The target is a bacterial putative zinc ribbon domain-containing protein.

Target sequence: MEEKICQSCGMNMKSAEDFGTNADGTRNEEYCIYCYQNGTFTRDVTMEEMVETNLEYLDHWNKETGNNFTPDEARPMLREFLSILKRWNKE

Starting nanobody, numbered sequentially along the chain: EVQLVESGGGVVQPGRSLRLSCAASGFTISENYMHWVRQAPGKGLEWIGYISKDGRIYYNPSLKSLVTISRDDSTNTLYLQMNSLRAEDTAIYYCAKAKYPFGPGSGFDFLDYWGKGTLVTVSS

All structures and outcomes here are computed predictions, not laboratory measurements.

## Variant 1: CDR2 and CDR3

With R56N, Y58S, P101Y and G103F, the modelled complex seems far more loosely bound than the starting design, which remains the current lead. The mutations replace Tyr58, which hydrogen-bonds to target Glu80, Pro101, which rests against target Glu80, Phe81 and Ile84, and Gly103, whose backbone bonds to target Trp61. The new CDR3 rings may crowd the interface, but no reliable pose is available to confirm it.

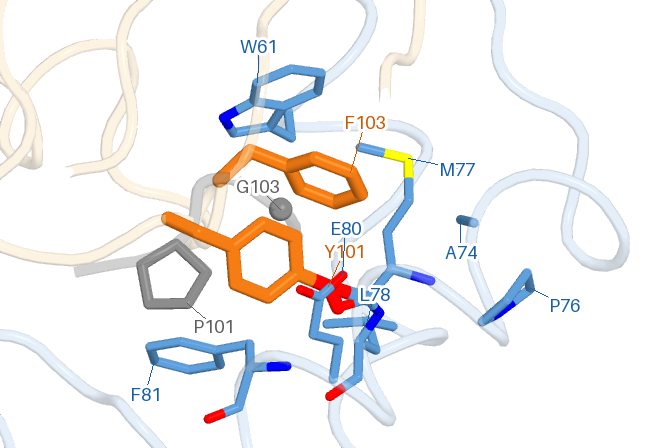
P101Y and G103F near target Trp61, Glu80 and Phe81, with old side chains gray, new ones orange and target residues blue. These views use one predicted model apiece and draw its polar contacts as dashes; some don't hold up in repeat predictions, and the text doesn't count them.

## Variant 2: Tyr58 and CDR3

If I had to sum up the prediction for Y58M, K99N, Y100Q and P104F in a word, it would be worse. In the current lead, Tyr100 covers target Ile5 and Ile84, and Pro104 meets target Trp61, Ala74 and Leu78. Giving up both tyrosine rings plausibly costs hydrophobic packing, though the variant's placement is too uncertain to tell.

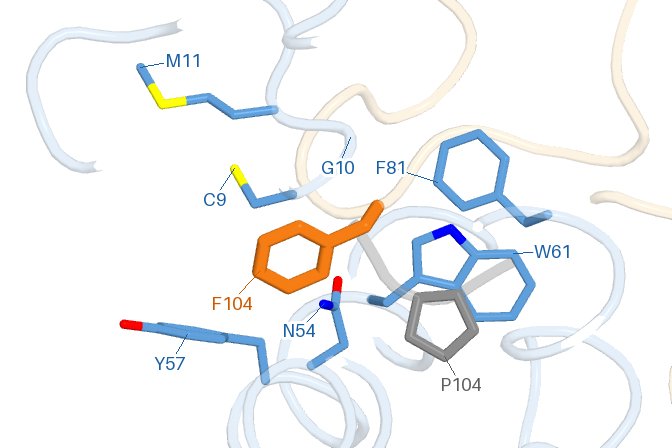
P104F with target Asn54, Tyr57, Trp61 and Phe81.

## Variant 3: positions 54, 58, 104 and 111

The binder is altered by D54S, Y58F, P104M and L111F, and its predicted grip stays about as it was. Ser54 removes a negative charge near target Glu80, while Phe58 gives up the hydrogen bond to that residue but adds target Pro76. Met104 reaches target Asn54 and Leu58. Lost hydrogen bonds from binder Trp47 and Asn60 may offset these gains, and nothing is carried forward.

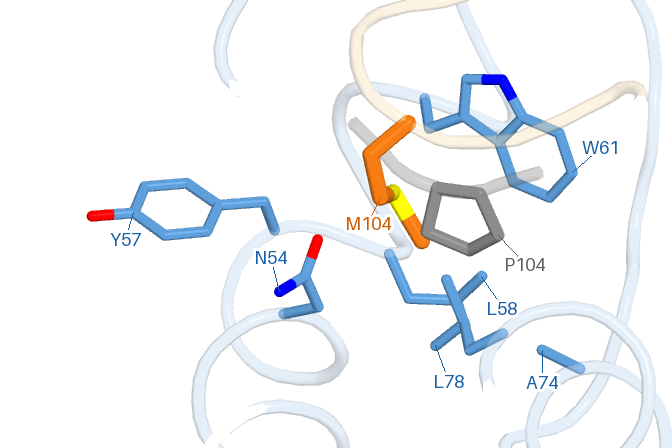
P104M among target Asn54, Leu58, Trp61 and Leu78.

## Variant 4: Tyr58 and Gly103

With Y58F and G103S, the complex is predicted to hold much as before, so the current lead stands. Phe58 lies against target Pro76 and Met77 without bonding to Glu80, and Ser103 trades a backbone bond to target Trp61 for several glancing contacts. The tyrosine hydroxyl appears dispensable, and there seems to be room for serine at 103.

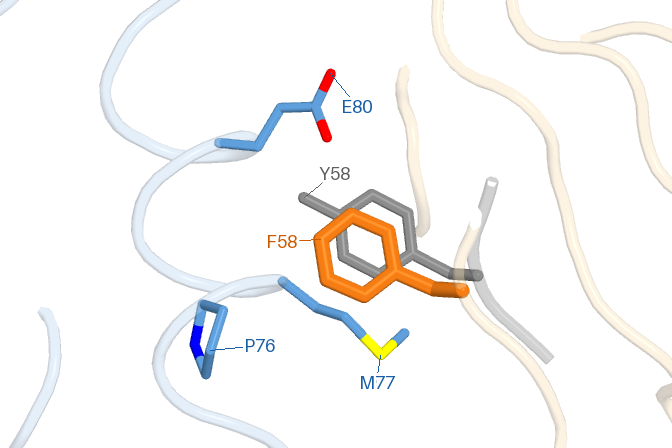
Y58F beside target Pro76, Met77 and Glu80.

## Variant 5: Ser52 and Phe108

Set against the current lead, the S52H and F108M variant is far inferior in predicted binding. The original Ser52 hydrogen-bonds to target Glu80, and Phe108 leans on target Thr65. Histidine may be too bulky, or methionine a poor substitute for a flat ring, but the variant has no dependable pose and the two effects cannot be separated.

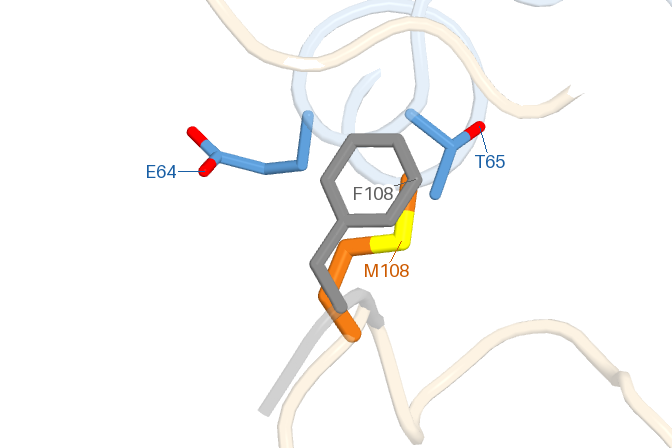
F108M beside target Glu64 and Thr65.

## Variant 6: Pro101 and Gly103

For predicted binding, P101L and G103H are very harmful, and the binder cannot be placed with confidence. Proline restricts the backbone, while glycine allows tight turns and close approach. As in variant 1, enlarging both may distort the loop that fits against target Trp61 and Phe81.

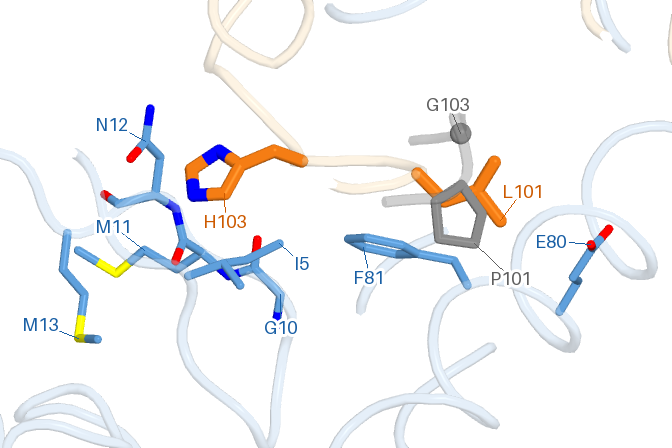
G103H and P101L laid onto the earlier design's pose, with target Gly10, Asn12, Glu80 and Phe81.

## Variant 7: Tyr58 and positions 102 to 104

With Y58F, F102P, G103S and P104F, the modelled complex seems more tightly bound, and this becomes the current lead. Phe104 keeps proline's contacts with target Trp61, Ala74 and Leu78 and adds Tyr57, Leu58 and Met77. Pro102 settles against target Trp61 and Met77, Ser103 meets target Phe81, and the binder's Gly105 backbone bonds to target His60.

Since Y58F and G103S are neutral together, the gain probably involves F102P and P104F. A phenyl ring suits this hydrophobic pocket, although variant 2 shows that it does not guarantee improvement.

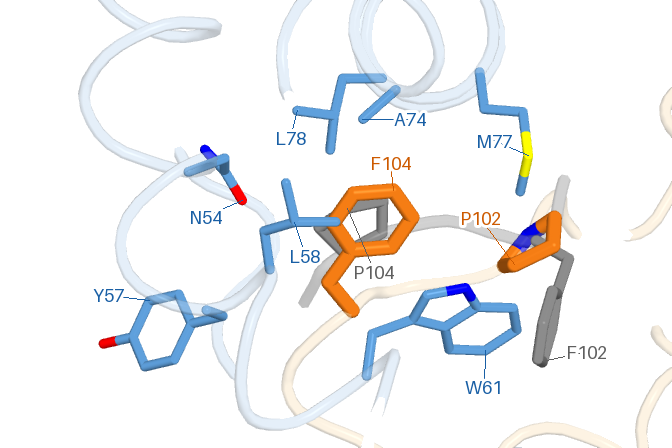
P104F and F102P among target Tyr57, Leu58, Trp61, Met77 and Leu78.

## Variant 8: positions 58, 102 and 103

Summed up briefly, the prediction for F58L, P102R and S103T is much worse. No trustworthy pose emerges, but arginine would bring a long, charged side chain to where Pro102 touches nonpolar target Trp61 and Met77. Losing the ring at binder position 58 or adding a branch at 103 could also contribute.

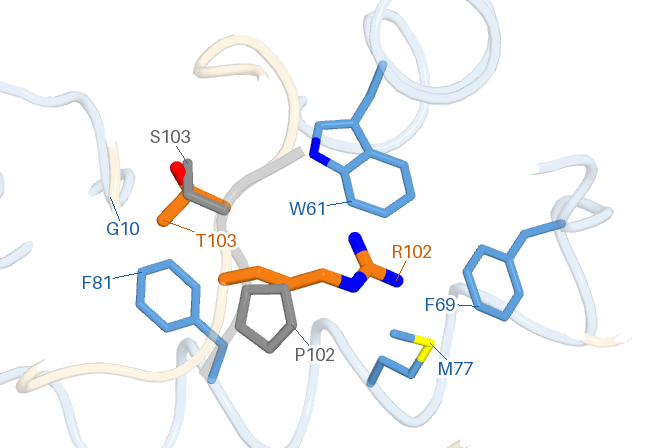
P102R and S103T with target Trp61, Met77 and Phe81.

## Variant 9: Phe108 and Phe110

The binder is altered by F108H and F110Y, and its predicted grip loosens. His108 still lies on target Thr65, but Tyr110 only grazes target Trp61, where Phe110 sits snugly. The bond from binder Gly105 to target His60 also disappears. More polar rings may suit this patch less well, despite new hydrogen bonds elsewhere.

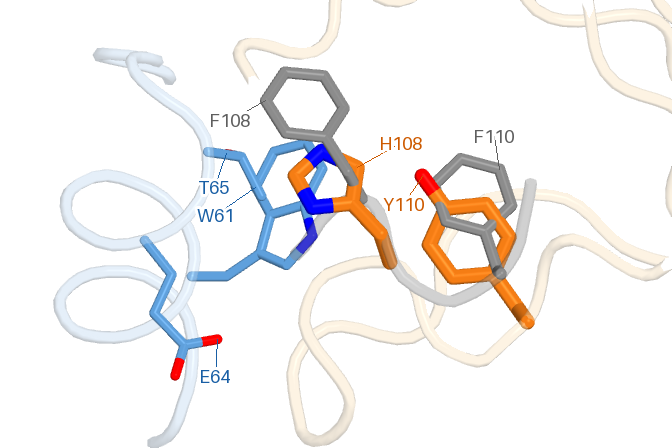
F108H and F110Y with target Trp61, Glu64 and Thr65.

## Variant 10: Tyr50 and CDR3

Owing to Y50W, P102L, G105F and F108R, the complex is predicted to weaken sharply. In the current lead, Tyr50 and Pro102 both touch target Met77, Gly105 bonds to target His60, and Phe108 covers target Thr65. Three larger side chains and a new charge may overfill this surface, though the resulting geometry is uncertain.

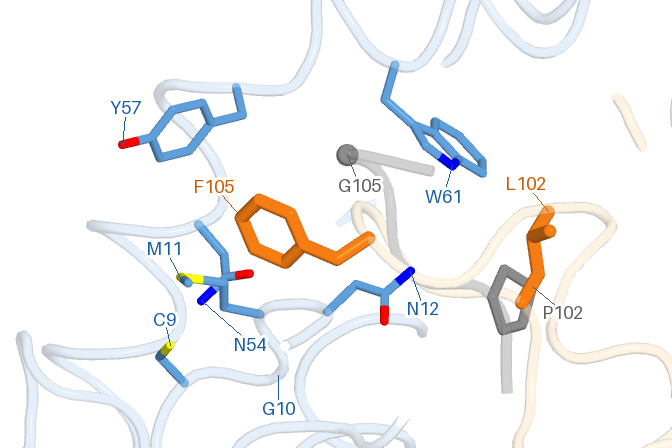
G105F and P102L with target Asn12, Asn54, Tyr57 and Trp61.

## Variant 11: positions 52, 53, 104 and 110

Compared with the current lead, the S52G, K53Y, F104P and F110Y variant shows far inferior predicted binding. Returning to Pro104 gives up target Leu58, Ala74 and Met77 while adding Asn54, and Tyr110 leaves target Trp61. Neither new CDR2 residue makes a lasting contact, so the less completely filled pocket is a likely contributor.

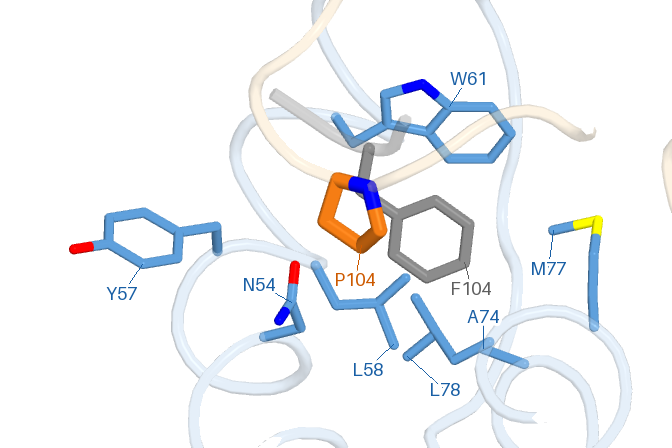
F104P among target Leu58, Trp61, Ala74 and Met77.

## Variant 12: Ser52 and Phe110

For predicted binding, S52T and F110Y are inconsequential, and neither is kept. Thr52 presses more closely on target Glu80, while Tyr110 loses target Trp61. Unless threonine masks a sizeable penalty, F110Y costs little, which points toward the other mutations in variants 9 and 11.

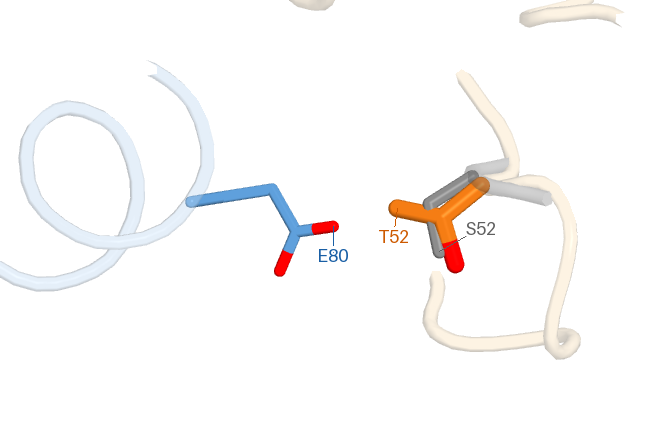
S52T beside target Glu80.

## Variant 13: Tyr50 and Phe58

In a word, the predicted result of Y50R and F58I is worse. Arg50 exchanges packing against target Met77 for a salt bridge to Glu80. Ile58 keeps target Met77 and gains Phe69, but loses Pro76 and Glu80. The charge pair apparently fails to repay the loss of two aromatic rings and several neighbouring contacts.

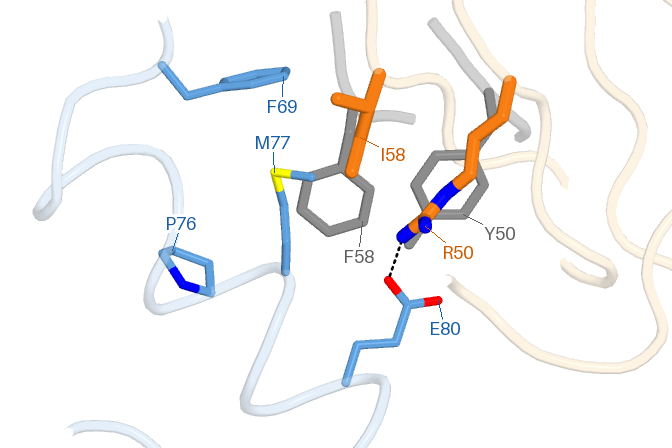
F58I and Y50R with target Phe69, Pro76, Met77 and Glu80.

## Variant 14: Phe58 and CDR3

The binder is altered by F58R, F104S, G105S and G107L, and its expected grip loosens greatly. Serine is too small and polar to stand in for Phe104 in the target's hydrophobic pocket, and Arg58 removes the ring beside target Pro76 and Met77. Replacing two glycines may also strain the loop, but without a credible pose these explanations remain inferences.

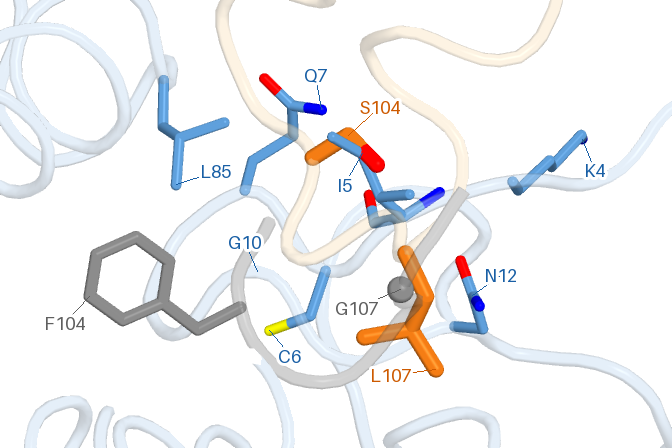
F104S and G107L laid onto the earlier design's pose, with target Ile5, Gln7, Gly10 and Asn12.

## Variant 15: positions 104, 106 and 110

Owing to F104W, S106L and F110M, the modelled complex weakens greatly. Trp104 retains the pocket contacts except target Tyr57, Leu106 gains target Asn12, and Met110 stays on target Trp61. Binder Gly105 loses its bond to target His60. These modest changes do not explain so large a drop.

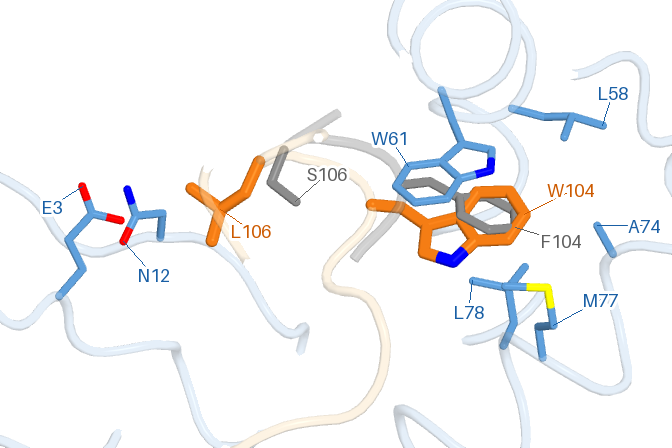
F104W and S106L with target Asn12, Leu58, Trp61 and Leu78.

## Variant 16: Ser52 and Tyr59

Set against the current lead, the S52G and Y59K variant is superior in predicted binding and replaces it. Gly52 gives up a faint contact with target Glu80, and Lys59, like the tyrosine, only brushes target Phe69. The benefit may be indirect: binder Tyr50 now hydrogen-bonds to target Glu80 as binder Arg56 loses its salt bridge there. Binder Tyr33 also gains target Ile84, and binder Trp47 a backbone bond with target Asn67.

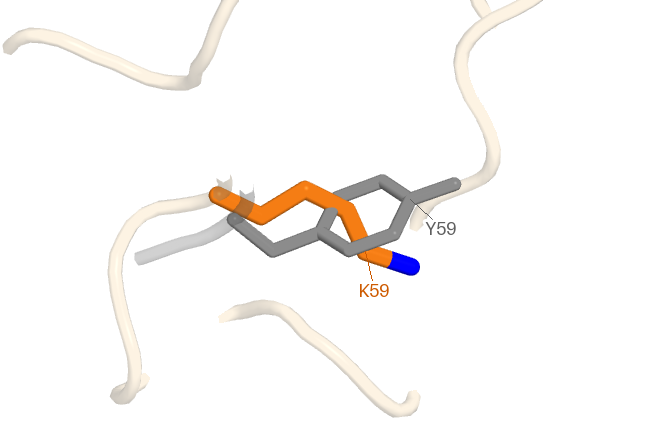
Y59K, with no target residue close enough to be drawn.

## Variant 17: all three CDRs

For predicted binding, Y33P, Y50F, F104M and F108M are very harmful, leaving no reliable pose. Phe50 lacks the hydroxyl that bonds to target Glu80, and Pro33 removes an aromatic ring from target Glu80 and Ile84. The methionines replace rings in the target's pocket and on its Thr65, so the damage may be cumulative.

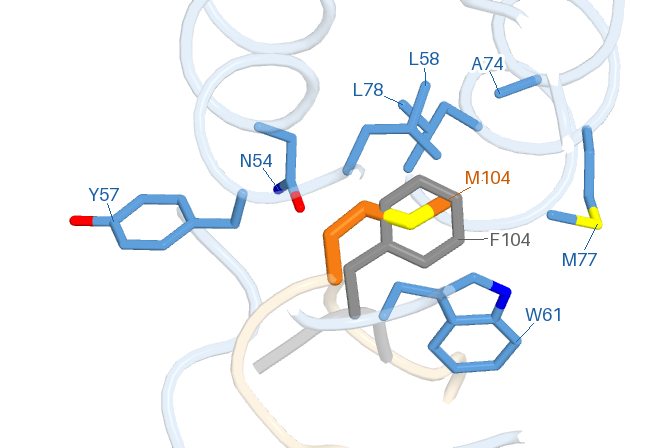
F104M among target Tyr57, Leu58, Trp61 and Met77.

## Variant 18: positions 54 to 56

With D54S, G55R and R56S, the modelled complex seems more tightly bound, and all three are kept. Ser56 hydrogen-bonds to target Glu80, which Arg56 only skims, while Arg55 makes no lasting contact. Ser54 removes a negative charge from the same neighbourhood. The loop probably complements the glutamate better, though no single mutation can be credited.

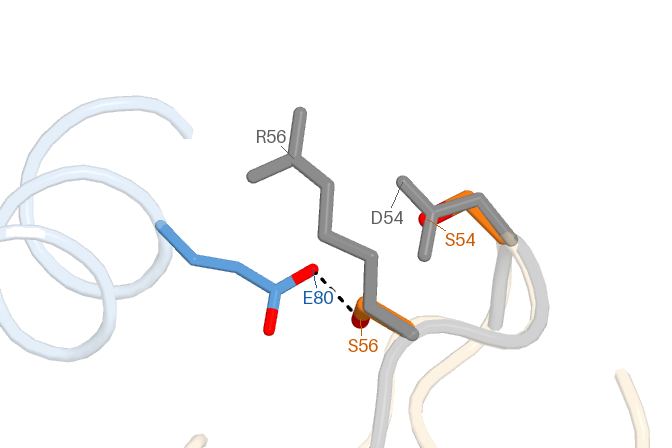
R56S and D54S beside target Glu80.

## What this target wants

Variant 18 is the best design overall, with far better predicted binding than the start. It carries S52G, D54S, G55R, R56S, Y58F, Y59K, F102P, G103S and P104F.

Final sequence: EVQLVESGGGVVQPGRSLRLSCAASGFTISENYMHWVRQAPGKGLEWIGYIGKSRSIFKNPSLKSLVTISRDDSTNTLYLQMNSLRAEDTAIYYCAKAKYPPSFGSGFDFLDYWGKGTLVTVSS

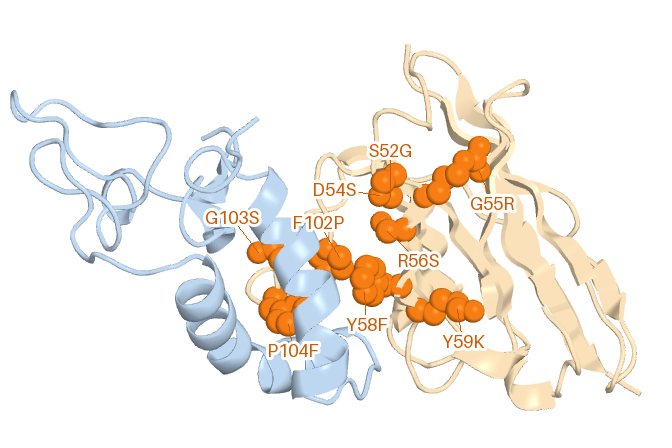
The final complex, with the target pale blue, the binder pale orange and side chains that differ from the start as orange spheres.

The predictions favor phenylalanine at binder position 104, in the pocket formed by target Tyr57, Leu58, Trp61, Ala74, Met77 and Leu78, preceded by compact Pro101, Pro102 and Ser103. They also favor aromatic rings around this core: Tyr100 on target Ile5, Phe81, Ile84 and Leu85, Phe58 on target Pro76 and Met77, and Phe108 on target Thr65.

At target Glu80, the preferred arrangement uses neutral hydrogen-bond donors, binder Tyr50 and Ser56, with a small residue at 52 and no acid at 54. Binder framework residues Trp47, Asn60, Pro61 and Ser62 hold the target stretch from Thr65 to Phe69, though no variant tests them.

The predictions disfavor variants that put bulk at binder positions 101 to 103, remove the ring at 58, replace Tyr50 or Phe108, or exchange Phe104 for something smaller or larger. Every variant combines mutations, so these preferences are firmer for the combinations than for any one position.